# Tuning a minibinder against CheW

The binder covers a surface of CheW, a bacterial chemotaxis protein, made mostly of beta strands, with a short helical turn and several loops alongside. This surface offers exposed backbone, nonpolar side chains and a scattering of charges, many of them acidic.

Target sequence: MAHADTTETRQYLTFTLAGEVFGVDVAKVREILEWSSITKVPQTPEFMRGVINLRGSVVPVIDLRQKFGMPETERSINTCIIVVEVETGAETLVLGMLADSVQEVFELEGVNIEPAPRIGTKLDTSFLKGMGKRGDAFLMILDIDRVFGGDDLAGLAAAGERAA

Starting binder, 86 residues: QRYLRFIRRDIRLPDGDEPVEATLSVLAMRTPDGDIDLEVFVRGPDGRPHPWVRAPVNVRVRLREAAFEDEDRVLRIALRVVRRLQ

Predicted structure:
Amino acid sequence: MAHADTTETRQYLTFTLAGEVFGVDVAKVREILEWSSITKVPQTPEFMRGVINLRGSVVPVIDLRQKFGMPETERSINTCIIVVEVETGAETLVLGMLADSVQEVFELEGVNIEPAPRIGTKLDTSFLKGMGKRGDAFLMILDIDRVFGGDDLAGLAAAGERAA
Amino acid sequence: QRYLRFIRRDIRLPDGDEPVEATLSVLAMRTPDGDIDLEVFVRGPDGRPHPWVRAPVNVRVRLREAAFEDEDRVLRIALRVVRRLQ
Repeated sequence: MAHADTTETRQYLTFTLAGEVFGVDVAKVREILEWSSITKVPQTPEFMRGVINLRGSVVPVIDLRQKFGMPETERSINTCIIVVEVETGAETLVLGMLADSVQEVFELEGVNIEPAPRIGTKLDTSFLKGMGKRGDAFLMILDIDRVFGGDDLAGLAAAGERAA
Repeated sequence: QRYLRFIRRDIRLPDGDEPVEATLSVLAMRTPDGDIDLEVFVRGPDGRPHPWVRAPVNVRVRLREAAFEDEDRVLRIALRVVRRLQ
């Protein structure tokens, strides 16, 4: 599903999930937090670990590993919460995403993002812009606006209201 | 490497006769040898890399971790790096 929709160069924050390297457009990143207390909210989607209080605002925290069908994120000294802006049709939603580690900011030209292979990949490739290359290694470039569908967003919004 | 801090600030940069808006960012990581690596990068308002800093620039510094509570100091270091590249 991923495609190169432009030749523009963009900057990606790289991070890891279960040993795999991912990238997200750093323009979508508001801040990065070390692991903090995450407050569980009942009756939320499986991939939602809970909420955090970010300067008085309730921010849902997503376990991307679980969203992608991986074992849940385990806390370590390297675990971070990447706070991102997600565009819905009507508004921008602020979410935290758990990452096993944060690596660097890496530039990638849009023409160098290739379609992700469907065979052998457990990840739903509609979540990706595609595969990028850093040296001889590949990384999966997320399109964060595609990771969560309308039902996901509605559930996250409702959970955030209950925790407030 | 271990994550320490991510700092960003909207700034205005000279571009010919008219300044343009940009976002100056710093990703700070502790290296395995105990130093601090500041990865400095700049984006324009469209989210693309600013031409002055076409790729992120890494600067090795000797700062204590508590120094990152003074974001303005770190940003002044980063801004000085960006200005040297033009």

Nothing here is measured in a laboratory: all structures and binding effects are computed predictions. Each step changes the parent sequence, meaning the best design so far, and is compared with it.

## Step 1: Leu27 to Phe, Glu39 to Arg, Pro49 to Leu and Val53 to Ala

Is this variant a weaker or stronger partner for the target? Far weaker, the prediction suggests, so the parent sequence stays.

In the parent, binder Leu27 rests on target Val102 and Glu104, binder Glu39 on target Glu104 and Val105, and binder Pro49 on target Thr9, Gln11 and Glu107. Binder Val53 only grazes the target. The variant cannot be placed reliably, and no single change can be blamed.

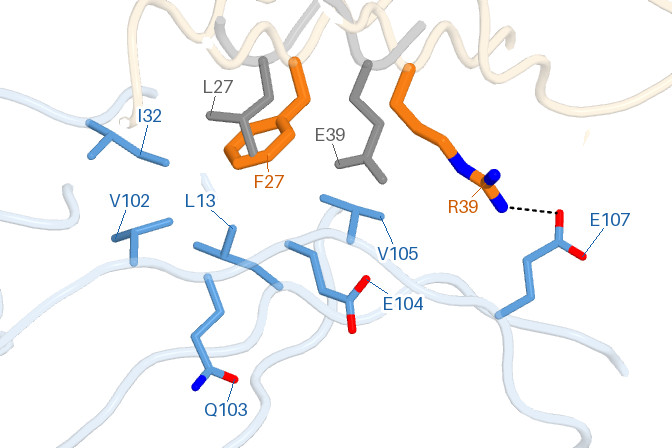
Leu27 to Phe and Glu39 to Arg near target Val102, Glu104 and Val105, with old side chains gray, new ones orange and target residues blue. In every panel, a dashed line is a polar contact in that particular model; the text follows the consensus of the predictions, so the two can differ.

## Step 2: Glu39 to Gln

Does Glu39 to Gln make the binder stick better? Yes, predicted binding improves greatly, and this becomes the parent sequence.

Binder Glu39, on the third strand, holds a negative charge close to target Glu104. Glutamine has nearly the same shape but is neutral. It keeps the packing against target Glu104 and Val105 and the hydrogen bond to the Val105 backbone, so the gain probably comes from relieving repulsion.

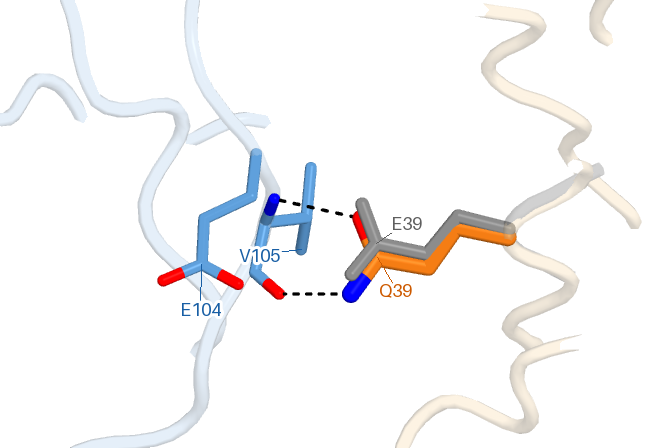
Glu39 to Gln beside target Glu104 and Val105.

## Step 3: Gln1 to Gly, Arg2 to Phe, Met29 to Lys and Ala55 to Pro

Do these changes strengthen the binder's hold? Yes, the modelled hold is stronger, and all four are carried forward.

In the binder's opening loop, Arg2 lies on target Ile77, whereas Phe2 settles against target Leu33 and Glu34. On the second strand, Lys29 hydrogen-bonds to the backbone of target Val102 and Gln103, which Met29 only brushes. Binder Gly1 makes no lasting contact, and Pro55, like the alanine, skims target Glu107.

Elsewhere, binder Leu4 gains packing on target Ile32 and Val102, and binder Arg54 forms a salt bridge with target Glu107. Binder Tyr3 lets go of target Ile32, and binder Pro56 of target Val105. The credit belongs to the group.

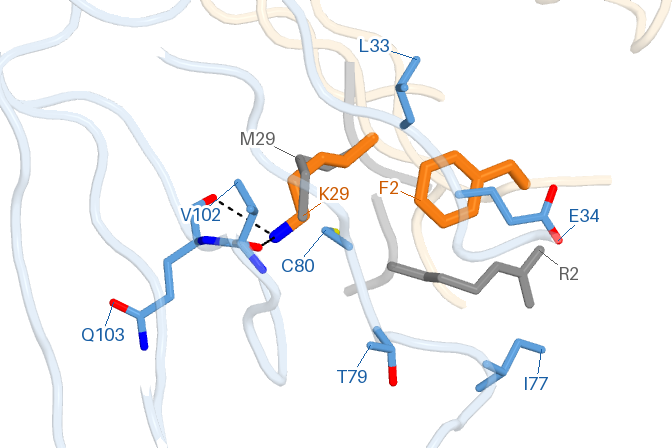
Arg2 to Phe and Met29 to Lys near target Leu33, Glu34, Ile77, Val102 and Gln103, with the old binder laid onto the new pose.

## Step 4: Gln39 to Leu, Asp46 to Ala, Arg48 to Phe and Pro55 to Ala

What does this set do to the interaction? It is predicted to loosen it severely, and is dropped.

The parent has hydrogen bonds from binder Gln39 to the target Val105 backbone and from the binder Asp46 backbone to target Arg10, plus a salt bridge between binder Arg48 and target Glu8. Binder Pro55 hardly reaches the target. Replacing polar side chains with nonpolar ones may cost too much, but with no trustworthy pose the cause stays open.

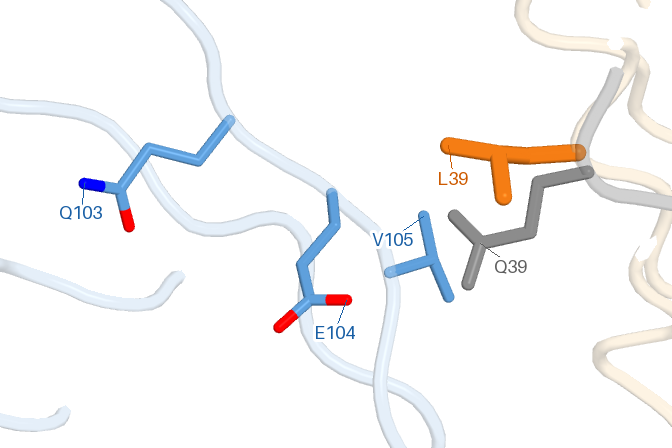
Gln39 to Leu near target Gln103, Glu104 and Val105, with the variant laid onto the earlier design's pose.

## Step 5: Ser25 to Ala

Would Ser25 to Ala be expected to raise or lower binding? Lower it, most likely, and by a lot, so serine stays.

Neither residue makes steady contact with the target from this spot on the binder's second strand. Binder Phe2 loses its packing on target Leu33, but that hardly explains so large a drop. The serine hydroxyl may support the binder's own structure.

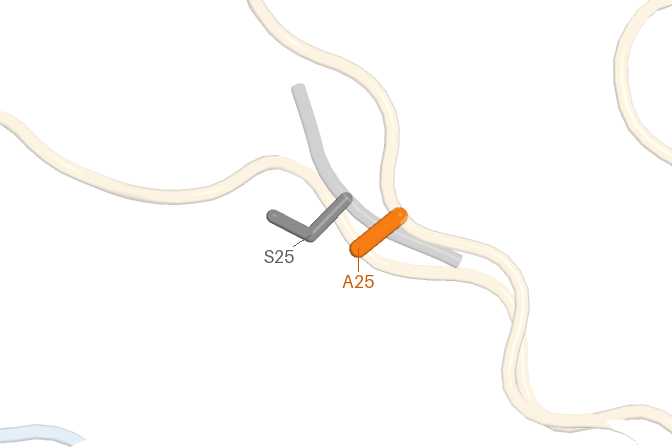
Ser25 to Ala, with no target residue close enough to be drawn.

## Step 6: Pro56 to Thr

Is the Pro56 to Thr variant a weaker or stronger partner? Apparently neither, by the prediction, and the parent sequence stands.

Binder Pro56 leans on target Glu107 from a loop, while threonine only grazes Glu107 and Gln11. Binder Leu27 also leaves target Val102, and the bond between binder Asp46 and target Arg10 disappears. These contacts seem to have some slack.

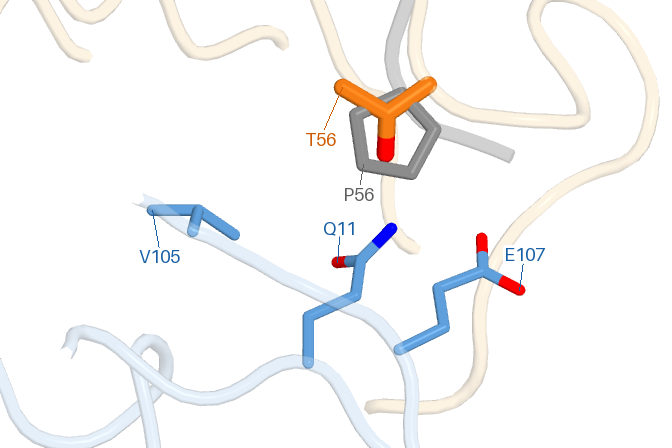
Pro56 to Thr near target Gln11, Val105 and Glu107.

## Step 7: Phe6 to Asn

Does Phe6 to Asn help the binder stick? No, it makes predicted binding worse, and phenylalanine is kept.

From the binder's first strand, Phe6 spreads across target Val26, Val29, Arg30, Glu31 and Ile32. Asparagine instead hydrogen-bonds to the backbone of Val29 and Arg30. Binder Arg43 gains packing on target Val26, but binder Phe2 loses target Leu33 and Glu34. The new bonds apparently cannot repay the loss of a broad nonpolar surface.

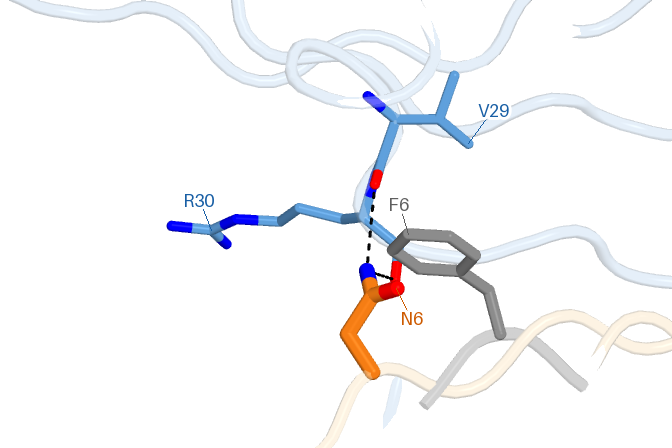
Phe6 to Asn beside target Val29 and Arg30, with the old binder laid onto the new pose.

## Step 8: Arg48 to Ile

Does Arg48 to Ile strengthen the hold on the target? No, computed binding stays roughly where it was, and the change is not adopted.

In this binder loop, isoleucine still packs on target Glu8 but cannot form arginine's salt bridge. Binder Pro49 picks up target Arg10, and binder Arg54 hydrogen-bonds to target Thr9. These gains may compensate, or the bridge may be worth little, as is common where water competes for the charges.

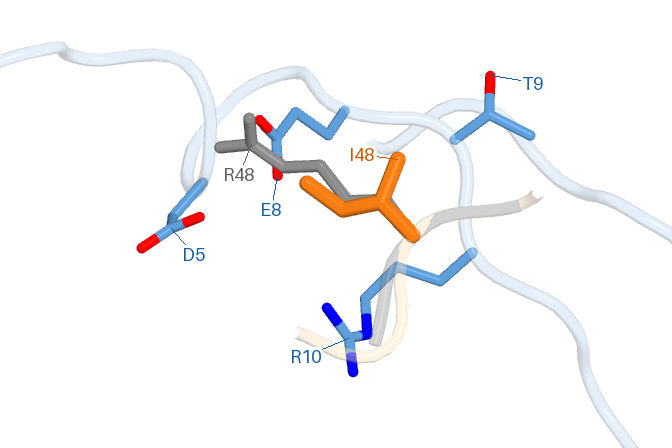
Arg48 to Ile near target Glu8, Thr9 and Arg10.

## Step 9: Phe41 to Ala

What does Phe41 to Ala do to the interaction? Nothing notable; the predicted interaction holds, and the parent sequence remains.

Binder Phe41, on the third strand, sits against target Gln11, Val26 and Val105, whereas alanine only brushes Gln11 and Val105. Meanwhile binder Arg8 gains a hydrogen bond to the target Ala27 backbone and a salt bridge with target Glu85, and the binder Val42 backbone bonds to target Gln11. These additions may offset the missing ring.

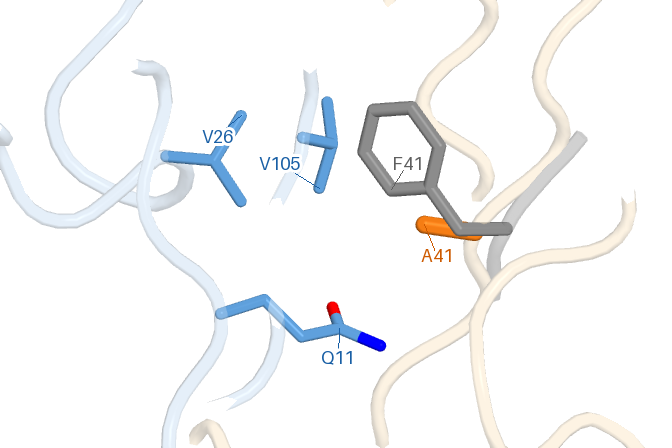
Phe41 to Ala among target Gln11, Val26 and Val105.

## Step 10: Tyr3 to Met, Leu4 to Asp, Arg8 to Tyr and Leu27 to Lys

Would this combination be expected to raise or lower binding? Lower it sharply, so none of it is kept.

In the parent, binder Tyr3 and Arg8 hydrogen-bond to the backbone of target Asn78 and Val29 respectively, while binder Leu4 and Leu27 both lie against target Val102. The variant yields no dependable complex. Putting charges on a nonpolar patch is a plausible cause, though no change is tested separately.

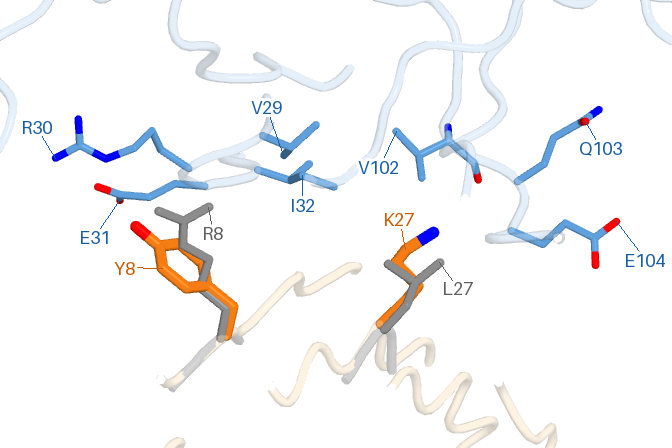
Leu27 to Lys and Arg8 to Tyr near target Val29, Val102 and Glu104, with the variant laid onto the earlier design's pose.

## Step 11: Pro55 to Tyr

Is the Pro55 to Tyr variant a weaker or stronger partner? Much weaker, it appears from the model, and proline stays.

Tyrosine packs on target Glu107, which proline only skims, and binder Pro56 regains target Val105. However, binder Arg54 loses its salt bridge with Glu107, and binder Asp46 its bond to target Arg10. The bulky ring may disturb the loop, so added contact need not mean a better fit.

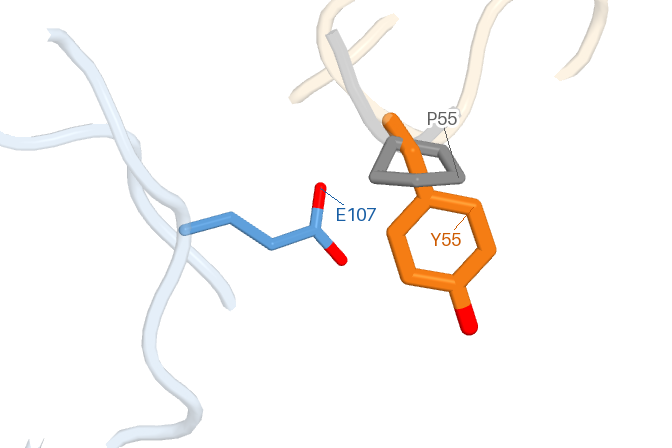
Pro55 to Tyr beside target Glu107.

## Step 12: Phe41 to Tyr

Does Phe41 to Tyr make the binder stick better? No, predicted binding is far worse, and the change is discarded.

Both rings touch target Gln11, Val26 and Val105, so the contacts do not explain the result. Since alanine is tolerated, the added hydroxyl may be crowded or buried without a partner.

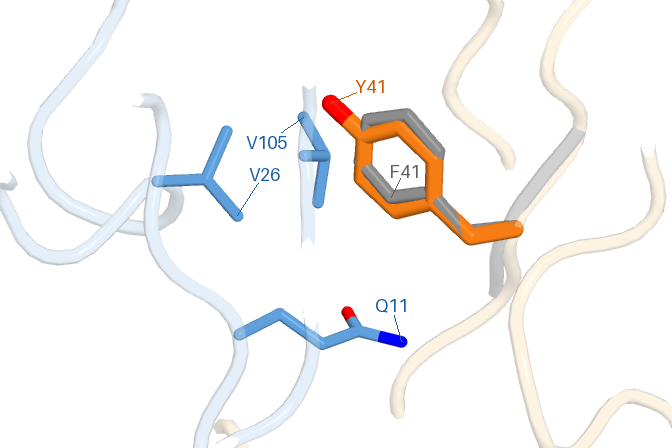
Phe41 to Tyr among target Gln11, Val26 and Val105.

## Step 13: Val59 to Ala

Does Val59 to Ala strengthen the binder's hold? Yes, it strengthens predicted binding, and the variant becomes the parent sequence.

Position 59, on the binder's fourth strand, has no steady target contact with either side chain. The binder Val42 backbone gains a hydrogen bond to target Gln11, hinting that the smaller residue lets the sheet settle differently. That bond also appears in step 9 without a net gain, so it is at most a partial explanation.

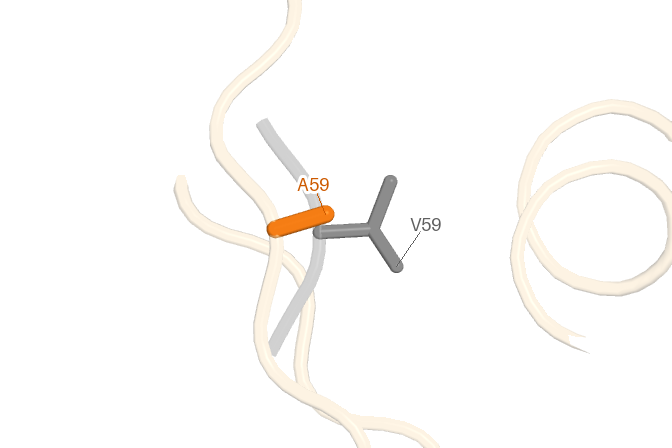
Val59 to Ala, with no target residue near enough to be drawn.

## Step 14: Phe6 to Val

What does Phe6 to Val do to the interaction? It loosens the modelled interaction greatly, so the parent sequence stands.

Of the target patch that binder Phe6 covers, valine reaches only Ile32. Binder Phe2 also comes away from target Leu33, Glu34 and Cys80. Taken with the asparagine result, this suggests that the site needs the ring's breadth as well as its nonpolar character.

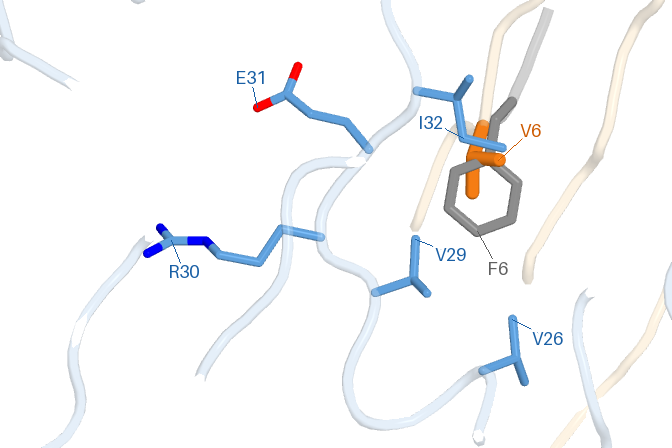
Phe6 to Val near target Val26, Val29, Arg30, Glu31 and Ile32.

## Step 15: Arg48 to Met

Would Arg48 to Met be expected to raise or lower binding? Neither; it would likely leave binding unchanged, and arginine is retained.

Like isoleucine, methionine keeps the packing on target Glu8 and gives up the salt bridge. Binder Arg54 again bonds to target Thr9, while binder Val42 loses its bond to target Gln11. A positive charge seems optional here.

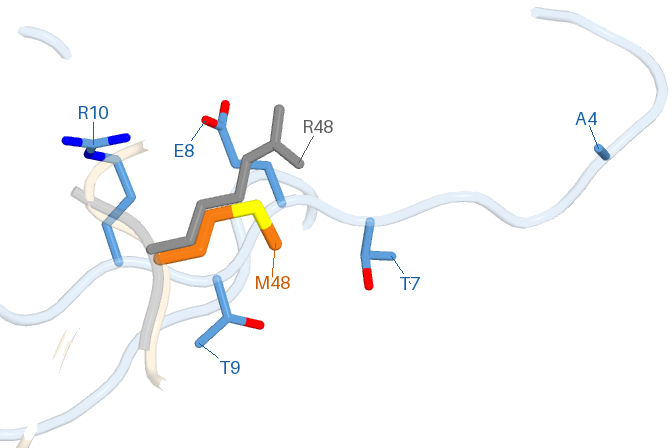
Arg48 to Met near target Glu8, Thr9 and Arg10.

## Step 16: Leu4 to Val

Is the Leu4 to Val variant a weaker or stronger partner? The prediction says neither, and leucine stays.

On the binder's first strand, Leu4 packs on target Ile32 and Val102, while the shorter valine only grazes these and Cys80. Binder Leu27 loses target Val102, and binder Val42 its bond to target Gln11. This position appears to tolerate a looser nonpolar fit.

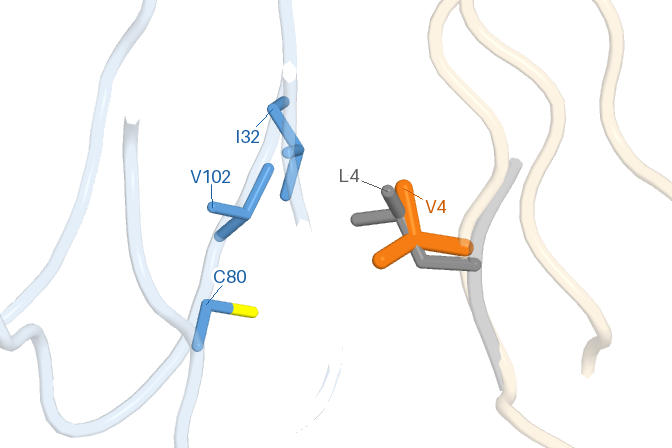
Leu4 to Val near target Ile32, Cys80 and Val102.

## What the predictions favor against CheW

The best design comes from step 13 and carries Gln1 to Gly, Arg2 to Phe, Met29 to Lys, Glu39 to Gln, Ala55 to Pro and Val59 to Ala. It is predicted to bind far better than the starting design, with a confidently modelled interface.

Final binder: GFYLRFIRRDIRLPDGDEPVEATLSVLAKRTPDGDIDLQVFVRGPDGRPHPWVRPPVNARVRLREAAFEDEDRVLRIALRVVRRLQ

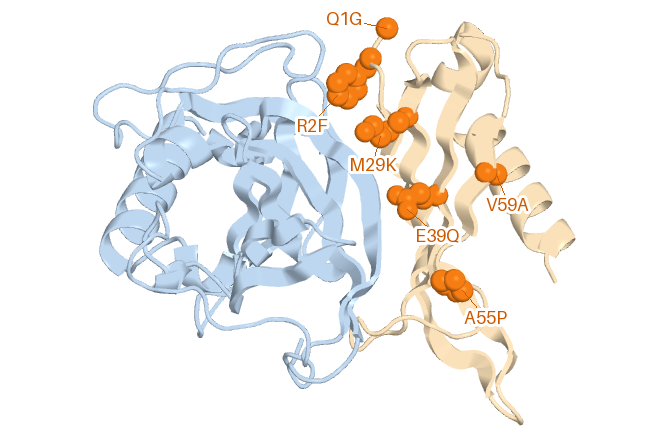
The whole final complex, with the target pale blue, the binder pale orange and the side chains that differ from the start as orange spheres.

The predictions favor a broad aromatic ring at binder position 6, covering target Val26 and Val29 through Ile32, and neutral glutamine at binder position 39, beside target Glu104 and Val105. Binder Phe2 against target Leu33 and Lys29 bonding to the backbone of target Val102 and Gln103 belong to the favored design, though their support comes only as part of a group. Away from the contact surface, the models prefer serine at binder position 25 and alanine at 59.

There is latitude in the binder for valine at 4, alanine at 41, isoleucine or methionine at 48 and threonine at 56, each tested alone. The predictions argue against a negative charge facing target Glu104, a small or polar replacement for binder Phe6, and tyrosine at binder position 41 or 55.